Side-chain requirements of a minibinder against a putative quinol monooxygenase

The site studied on this putative quinol monooxygenase from Enterobacterales posed a problem of mixed chemistry. Its helices and strands presented aromatic and aliphatic side chains among threonines, aspartates and arginines. A binder had to cover nonpolar surface while leaving nearby polar groups with either water or a suitable partner.

Target sequence: MLNVIDEDFIKPESIDTVLPFYRVLIAATTEEPLCIACNLYRDEKDPGHFIFIEEWPDRAALDTHCTSEHFTRLVPLIDQHTRKAAQYILMDVRVDPER

Starting sequence of the 79-residue minibinder: SREMKVANEIKEILSSDVKKELGEKGIELIEKYMNGEITVDELKTALENLLEAYRDRLSFKAYHVTKFYFNKFIKVASQ

Folding the sequences together gives this model.
Amino acid sequence: MLNVIDEDFIKPESIDTVLPFYRVLIAATTEEPLCIACNLYRDEKDPGHFIFIEEWPDRAALDTHCTSEHFTRLVPLIDQHTRKAAQYILMDVRVDPER
Amino acid sequence: SREMKVANEIKEILSSDVKKELGEKGIELIEKYMNGEITVDELKTALENLLEAYRDRLSFKAYHVTKFYFNKFIKVASQ
């Protein structure tokens, strides 16, 4: 089980431009047979700070997602509007409260 | 050509910041291949090595997008 936090930092003037790209990306990603979850949130304090919270069965499923038509088309379009580099946290070990 | 079309896609997606530096070096290698200076197999190895040299300077998404488009060029060049 692989969980992902993916943070994008979009220029404020570009938010309206990227929102349609994000909507198509999320819709297509959630239709992938191996996608368990893909949700996009906006930071309450920074409207250009977009946060993906994702869940994949394993690294191979994430790698497959990264070669998909929607990823390879839409990610570059969104990336043209970033104000700084995206940040990634890949989490494969869950801290168990019972152990 | 289809090769030229993919090379132009690479230029567009790798046009800013550290990606621009990576894109310029990638295009230099592609031009060497198109000029007959290196083979497609040598190009593939060179692009893979180039991308890995930039891995720590790229976001996760930028790395995977670049890898995809470099491989797209190789696929077209190998047909």

Nothing was measured in a laboratory; every structure and outcome came from computational prediction. Each mutant was compared with the parent sequence, meaning the best design up to that point.

The mutation F60→V, in the binder's fourth helix, was computed to be strongly unfavorable. The phenylalanine had rested against target L62, C66 and Y88, whereas the mutant could not be placed reliably on the target. Valine is much shorter and has no flat ring, so it probably could not span this nonpolar patch.

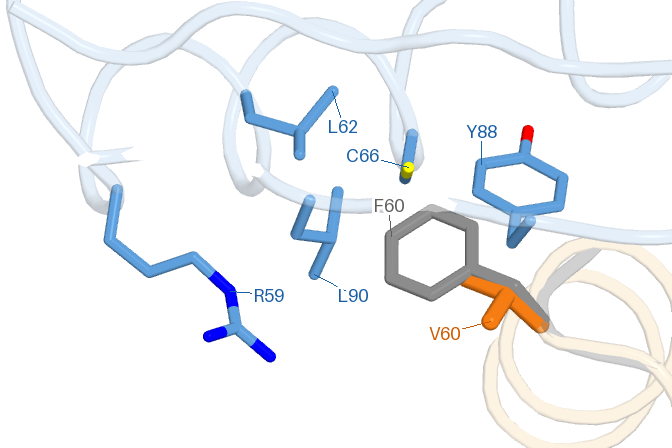
Binder F60→V, laid onto the parent's pose near target L62, C66 and Y88, with the old side chain in gray, the new one in orange and target residues in blue. In every panel, a dashed line is a polar contact in that particular model; the text counts only contacts that most of the models share.

With F68→I, two turns along the same helix, the modelled interface deteriorated sharply. Binder F68 had lain against target T72, and no dependable complex emerged with isoleucine. Since both side chains are hydrophobic, the result suggested that the ring's size or shape mattered.

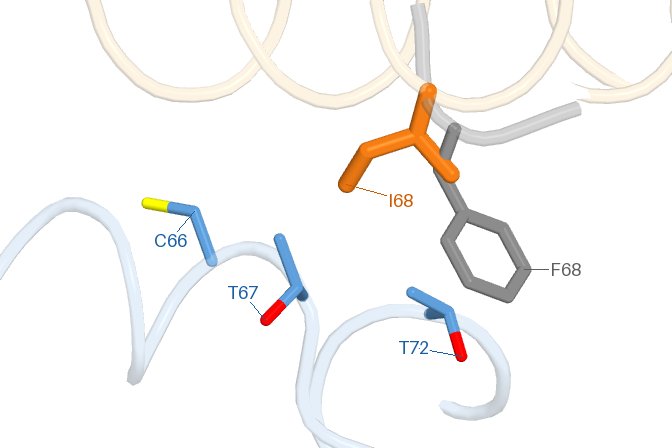
Binder F68→I with target C66, T67 and T72.

H64→Y, between those two positions, was expected to hurt. The histidine had touched target C66, but the tyrosine mutant's binding mode was uncertain. The longer aromatic side chain may have been difficult to fit between the binder and target helices.

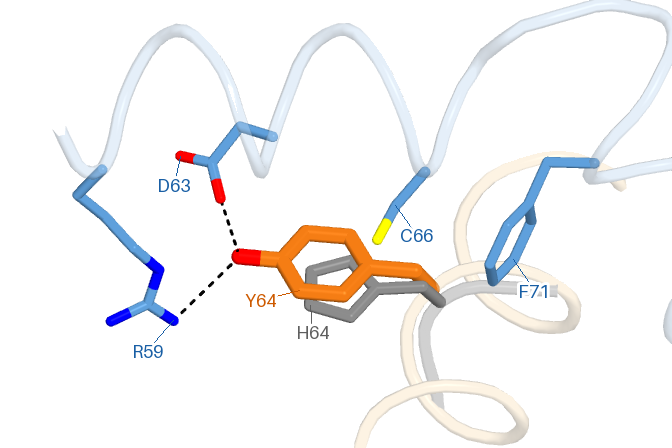
Binder H64→Y with target R59, D63, C66 and F71.

In the binder's first helix, E12→L was computed to be unfavorable. The glutamate had made no persistent contact with the target, and the mutant lacked a well-defined placement, so contacts did not explain the loss. Exchanging a charge for a hydrophobic group can be costly on an exposed surface, which was one possible cause.

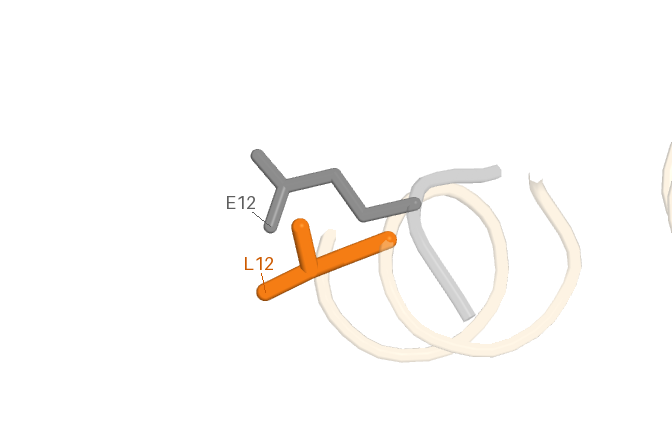
Binder E12→L, with no target residue near enough to show.

The modelled interface improved with V18→D, in the loop after the binder's first helix. Neither residue engaged the target consistently, which pointed to an indirect effect. Aspartate is well solvated and common in turns, and it may have favored a useful loop shape beside binder K19, which formed a salt bridge with target D79. This mutant became the parent sequence.

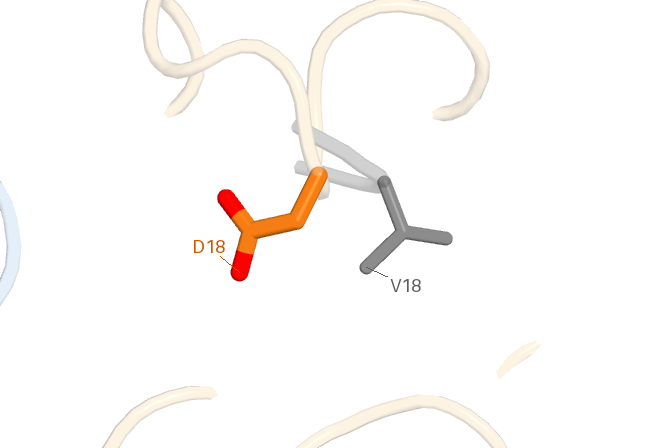
Binder V18→D, with the earlier binder laid onto the new pose and no target residue near enough to show.

H64→D was expected to hurt considerably. In place of the histidine's contact with target C66, the prediction offered no trustworthy arrangement of the two chains. Aspartate is short and costly to strip of water, and its charge may have been poorly suited to a position near target C66 and the acidic D63.

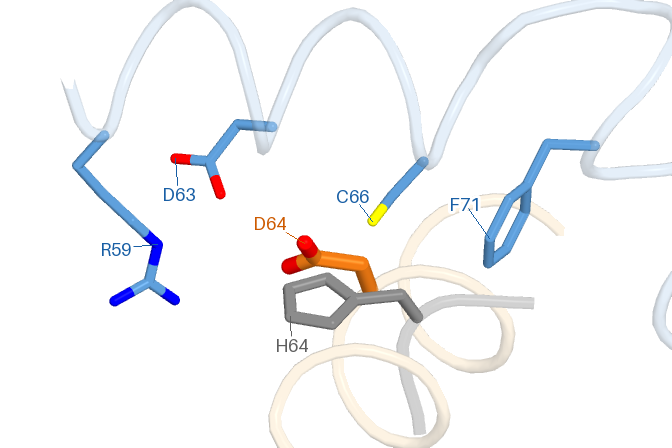
Binder H64→D with target R59, D63, C66 and F71.

At the same position, H64→Q was computed to be favorable. Glutamine preserved the contact with target C66 and also reached target F71. Taken with the tyrosine and aspartate results, this suggested that a neutral, flexible side chain fitted better than a rigid ring or a short acid. Q64 joined D18 in the parent sequence.

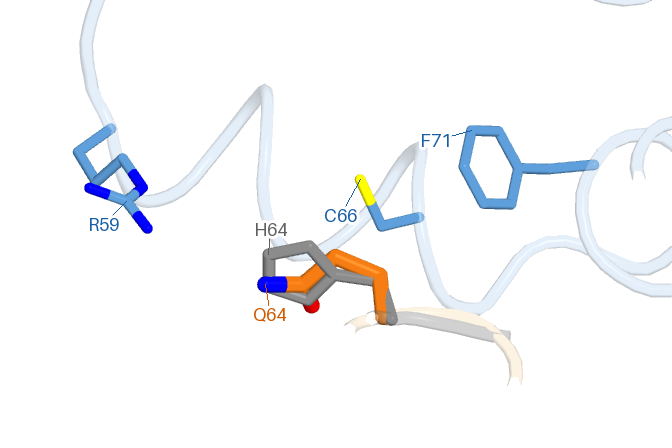
Binder H64→Q with target R59, C66 and F71.

I13→A, in the first helix, left the modelled interface about as good as before. Alanine still touched target P76, as isoleucine had. Nearby, binder S15 gained a hydrogen bond to target Q80 and binder S16 met target D79, but binder D18 approached the like charge of that same aspartate, and binder Q64 lost target F71. These shifts may have offset one another, and the mutation was not retained.

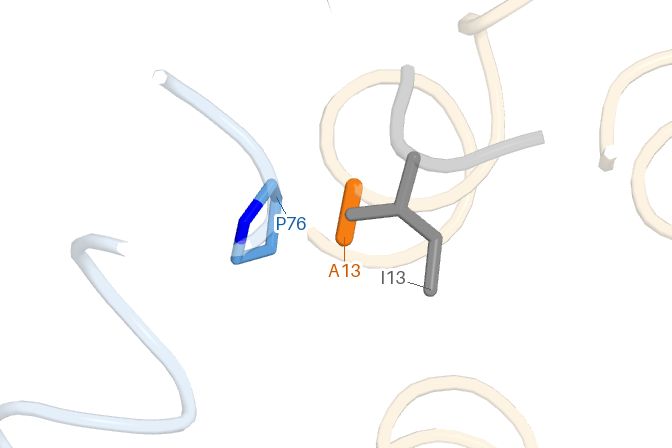
Binder I13→A with target P76.

Y69→F, in the fourth helix, caused a large deterioration of the modelled interface. The tyrosine had both leaned on target T72 and formed a hydrogen bond to its backbone, whereas phenylalanine only grazed that residue. The two side chains differ by a single hydroxyl, so the hydrogen bond probably helped to hold the ring against the target helix.

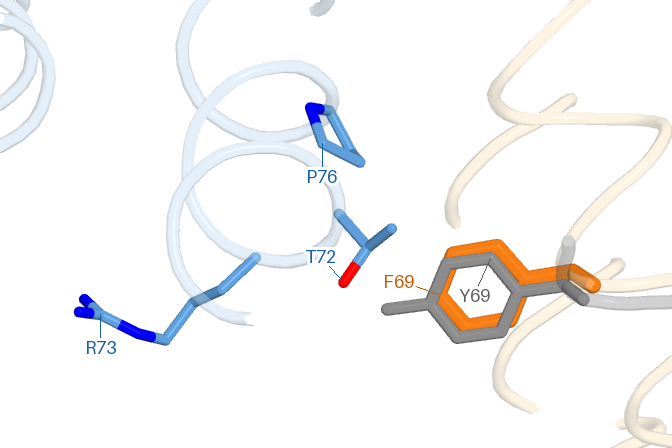
Binder Y69→F with target T72, R73 and P76.

The loop mutation K19→G was expected to hurt. It removed the salt bridge to target D79, and glycine supplied no lasting contact in exchange. Loss of the charge pair was the simplest explanation, although a more flexible binder loop could also have contributed.

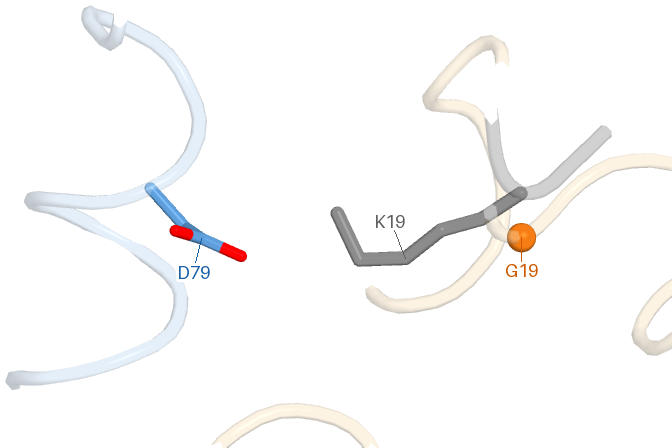
Binder K19→G with target D79.

S59→M, just before the fourth helix, was computed to be highly unfavorable. The serine had sat against A86 in a target loop, and with methionine the binder's position became uncertain. The larger side chain may have crowded this close approach. Serine also often caps the start of a helix, a role that methionine's side chain cannot fill.

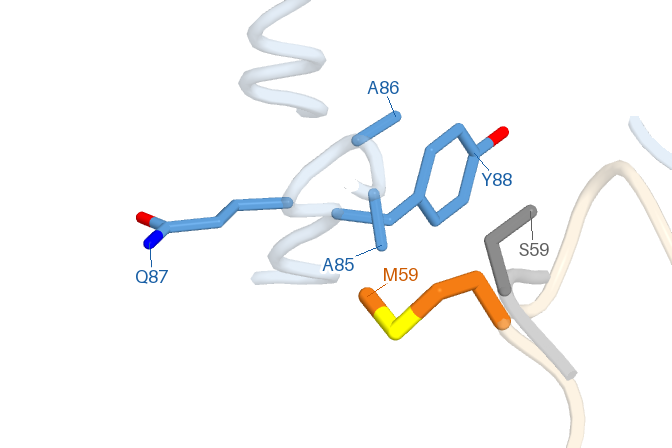
Binder S59→M with target A85, A86, Q87 and Y88.

Reversing a charge in the binder's second helix, E24→K, was computed to be essentially neutral. Neither side chain had a regular partner on the target, consistent with a position away from the interface that accepted either charge. The parent sequence kept E24.

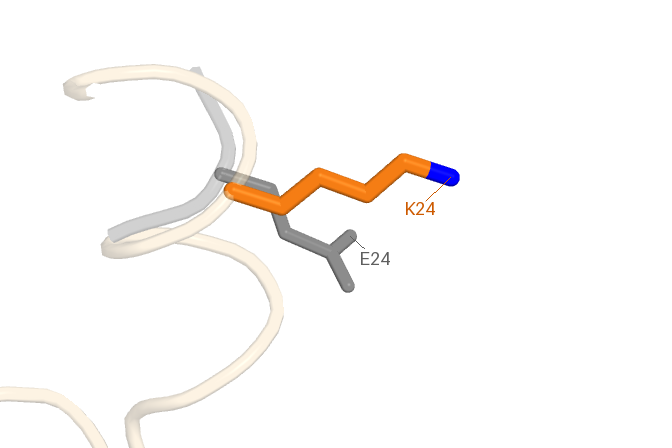
Binder E24→K, with no target residue near enough to show.

With F60→I, the modelled interface deteriorated severely. In the parent sequence the ring contacted target C66 and Y88, while the mutant yielded no reliable binding geometry. Isoleucine is larger than valine, yet both fared badly. The position appeared to need the reach or flat face of phenylalanine, and branching close to the backbone may have added to the penalty.

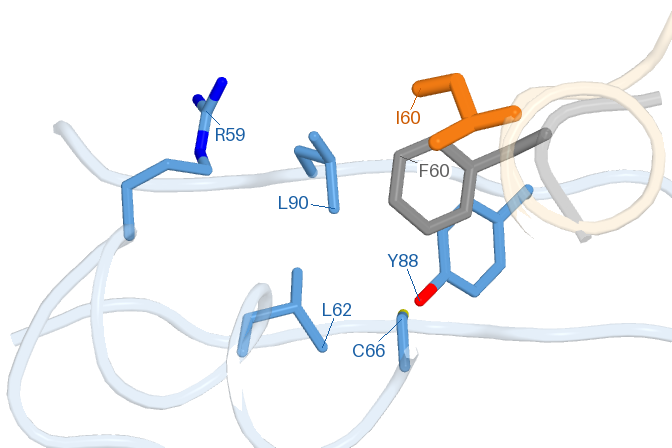
Binder F60→I with target L62, C66, Y88 and L90.

V65→L, in the fourth helix, was computed to be unfavorable. Leucine retained valine's contacts with target F71, V75 and P76 and added target T72. Its neighbors changed partners, however: binder K61 gained target Y88 but lost target V75, and binder Q64 lost target F71. The extra bulk may have disturbed an already close fit, so that touching more of the target brought no benefit.

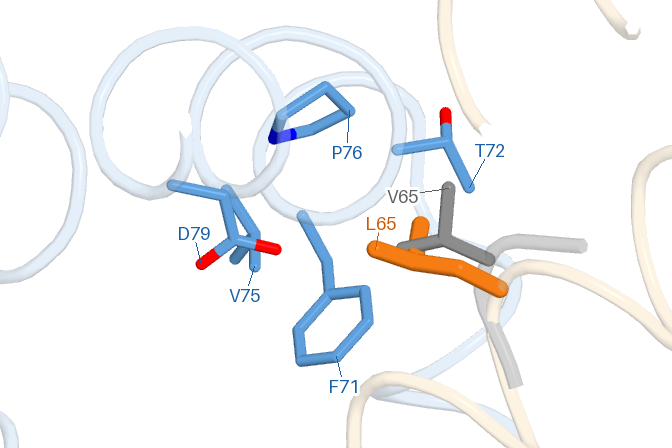
Binder V65→L with target F71, T72, V75 and P76.

L22→V, in the second helix, was expected to hurt greatly. Contacts gave no explanation, because neither residue was in sustained touch with the target. Valine is smaller and less suited to helices than leucine, so it may have weakened the internal packing that positioned the binder's contact surface.

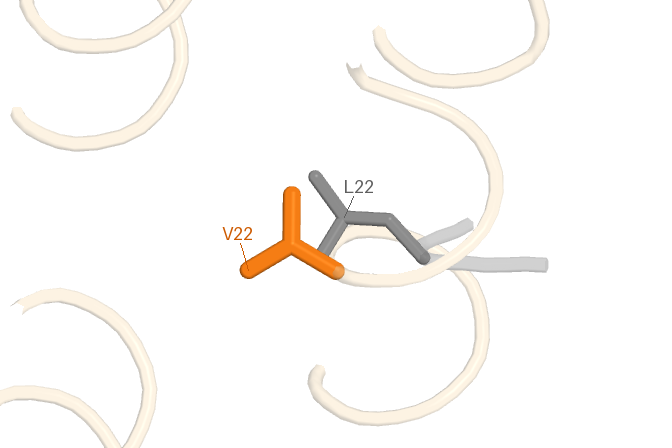
Binder L22→V, with no target residue near enough to show.

Near the binder's amino terminus, E3→Q made no appreciable difference to the modelled interface. Both the acid and the similarly sized amide lacked a stable target contact, and the charge there seemed dispensable. The mutation was not carried forward.

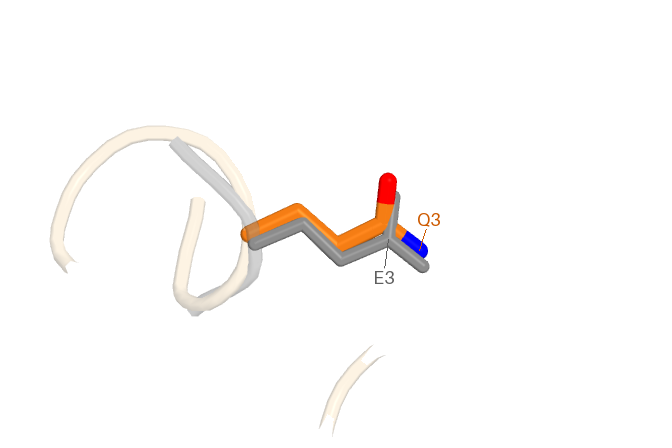
Binder E3→Q, with no target residue near enough to show.

A62→M, in the fourth helix, was expected to help greatly. Alanine had made no consistent contact, whereas methionine extended to target P76 and D79. Binder K61 also gained contact with target Y88, while binder Q64 lost target F71. The long, flexible thioether side chain probably covered surface that alanine had left open, and M62 entered the parent sequence.

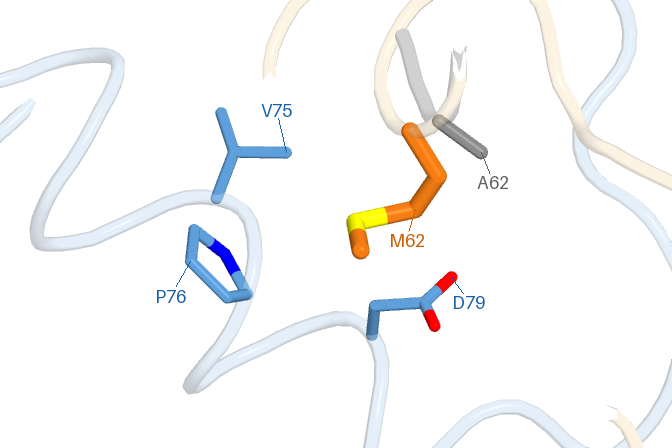
Binder A62→M with target V75, P76 and D79.

Replacing that methionine, M62→R, made the modelled interface deteriorate. Arginine stayed against target D79, formed a salt bridge with it and hydrogen-bonded to target T82, but it gave up target P76. The new polar interactions apparently did not repay the loss of nonpolar contact with the proline and the cost of partly desolvating a charge.

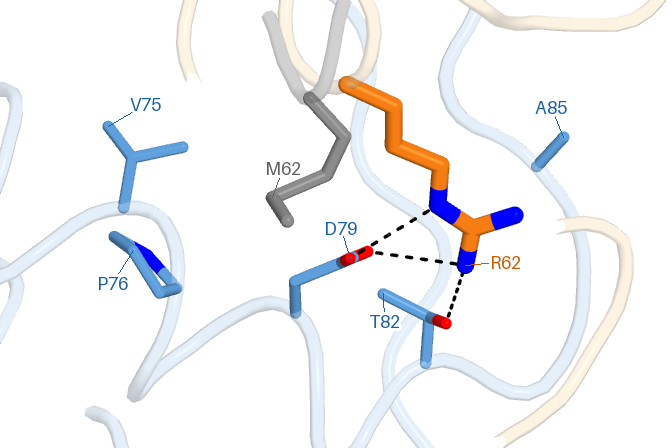
Binder M62→R with target P76, D79 and T82.

K61→F, at the adjacent binder position, was computed to be strongly unfavorable. Lysine had lain against target D6, F71, V75 and Y88 while forming salt bridges with target D6 and D8. Phenylalanine still touched target D6, F71 and V75, but lost Y88 and both salt bridges. New contacts from binder F60 to target L62 and from binder M62 to target V75 did not compensate. Lysine probably suited this spot because its hydrocarbon stem matched the nonpolar residues and its charged tip paired with the acids.

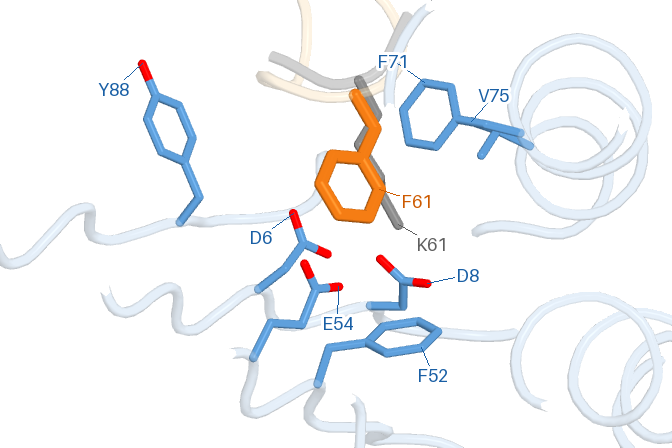
Binder K61→F with target D6, D8, F71, V75 and Y88.

The best design overall combined V18→D, H64→Q and A62→M. Its interface was predicted with confidence and was computed to be far more favorable than that of the starting design.

Final sequence: SREMKVANEIKEILSSDDKKELGEKGIELIEKYMNGEITVDELKTALENLLEAYRDRLSFKMYQVTKFYFNKFIKVASQ

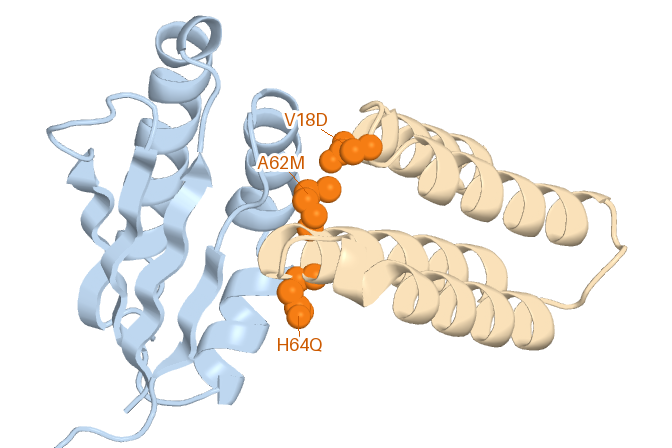
The whole final complex, with the target in pale blue, the binder in pale orange and the side chains introduced by V18→D, H64→Q and A62→M as orange spheres.

Overall, the predictions favored an interface carried by the binder's fourth helix. They favored phenylalanine at position 60 against target Y88 and at 68 against target T67 and T72, tyrosine at 69 to bond with the backbone of target T72, and lysine at 61 to pair with target D6 and D8. Around target P76, they preferred a long nonpolar methionine at binder position 62 and a compact valine at 65, while a neutral, flexible glutamine at 64 best suited target C66. Elsewhere in the binder, they favored lysine at 19 opposite target D79 and a small serine at 59, along with glutamate at 12, aspartate at 18 and leucine at 22, whose side chains probably acted indirectly. The changes to avoid, according to the predictions, were branched aliphatic residues at 60 or 68, loss of the hydroxyl at 69 or of either contacting lysine, added bulk at 59 or 65, tyrosine or aspartate at 64, and trading the nonpolar contact at 62 for a salt bridge.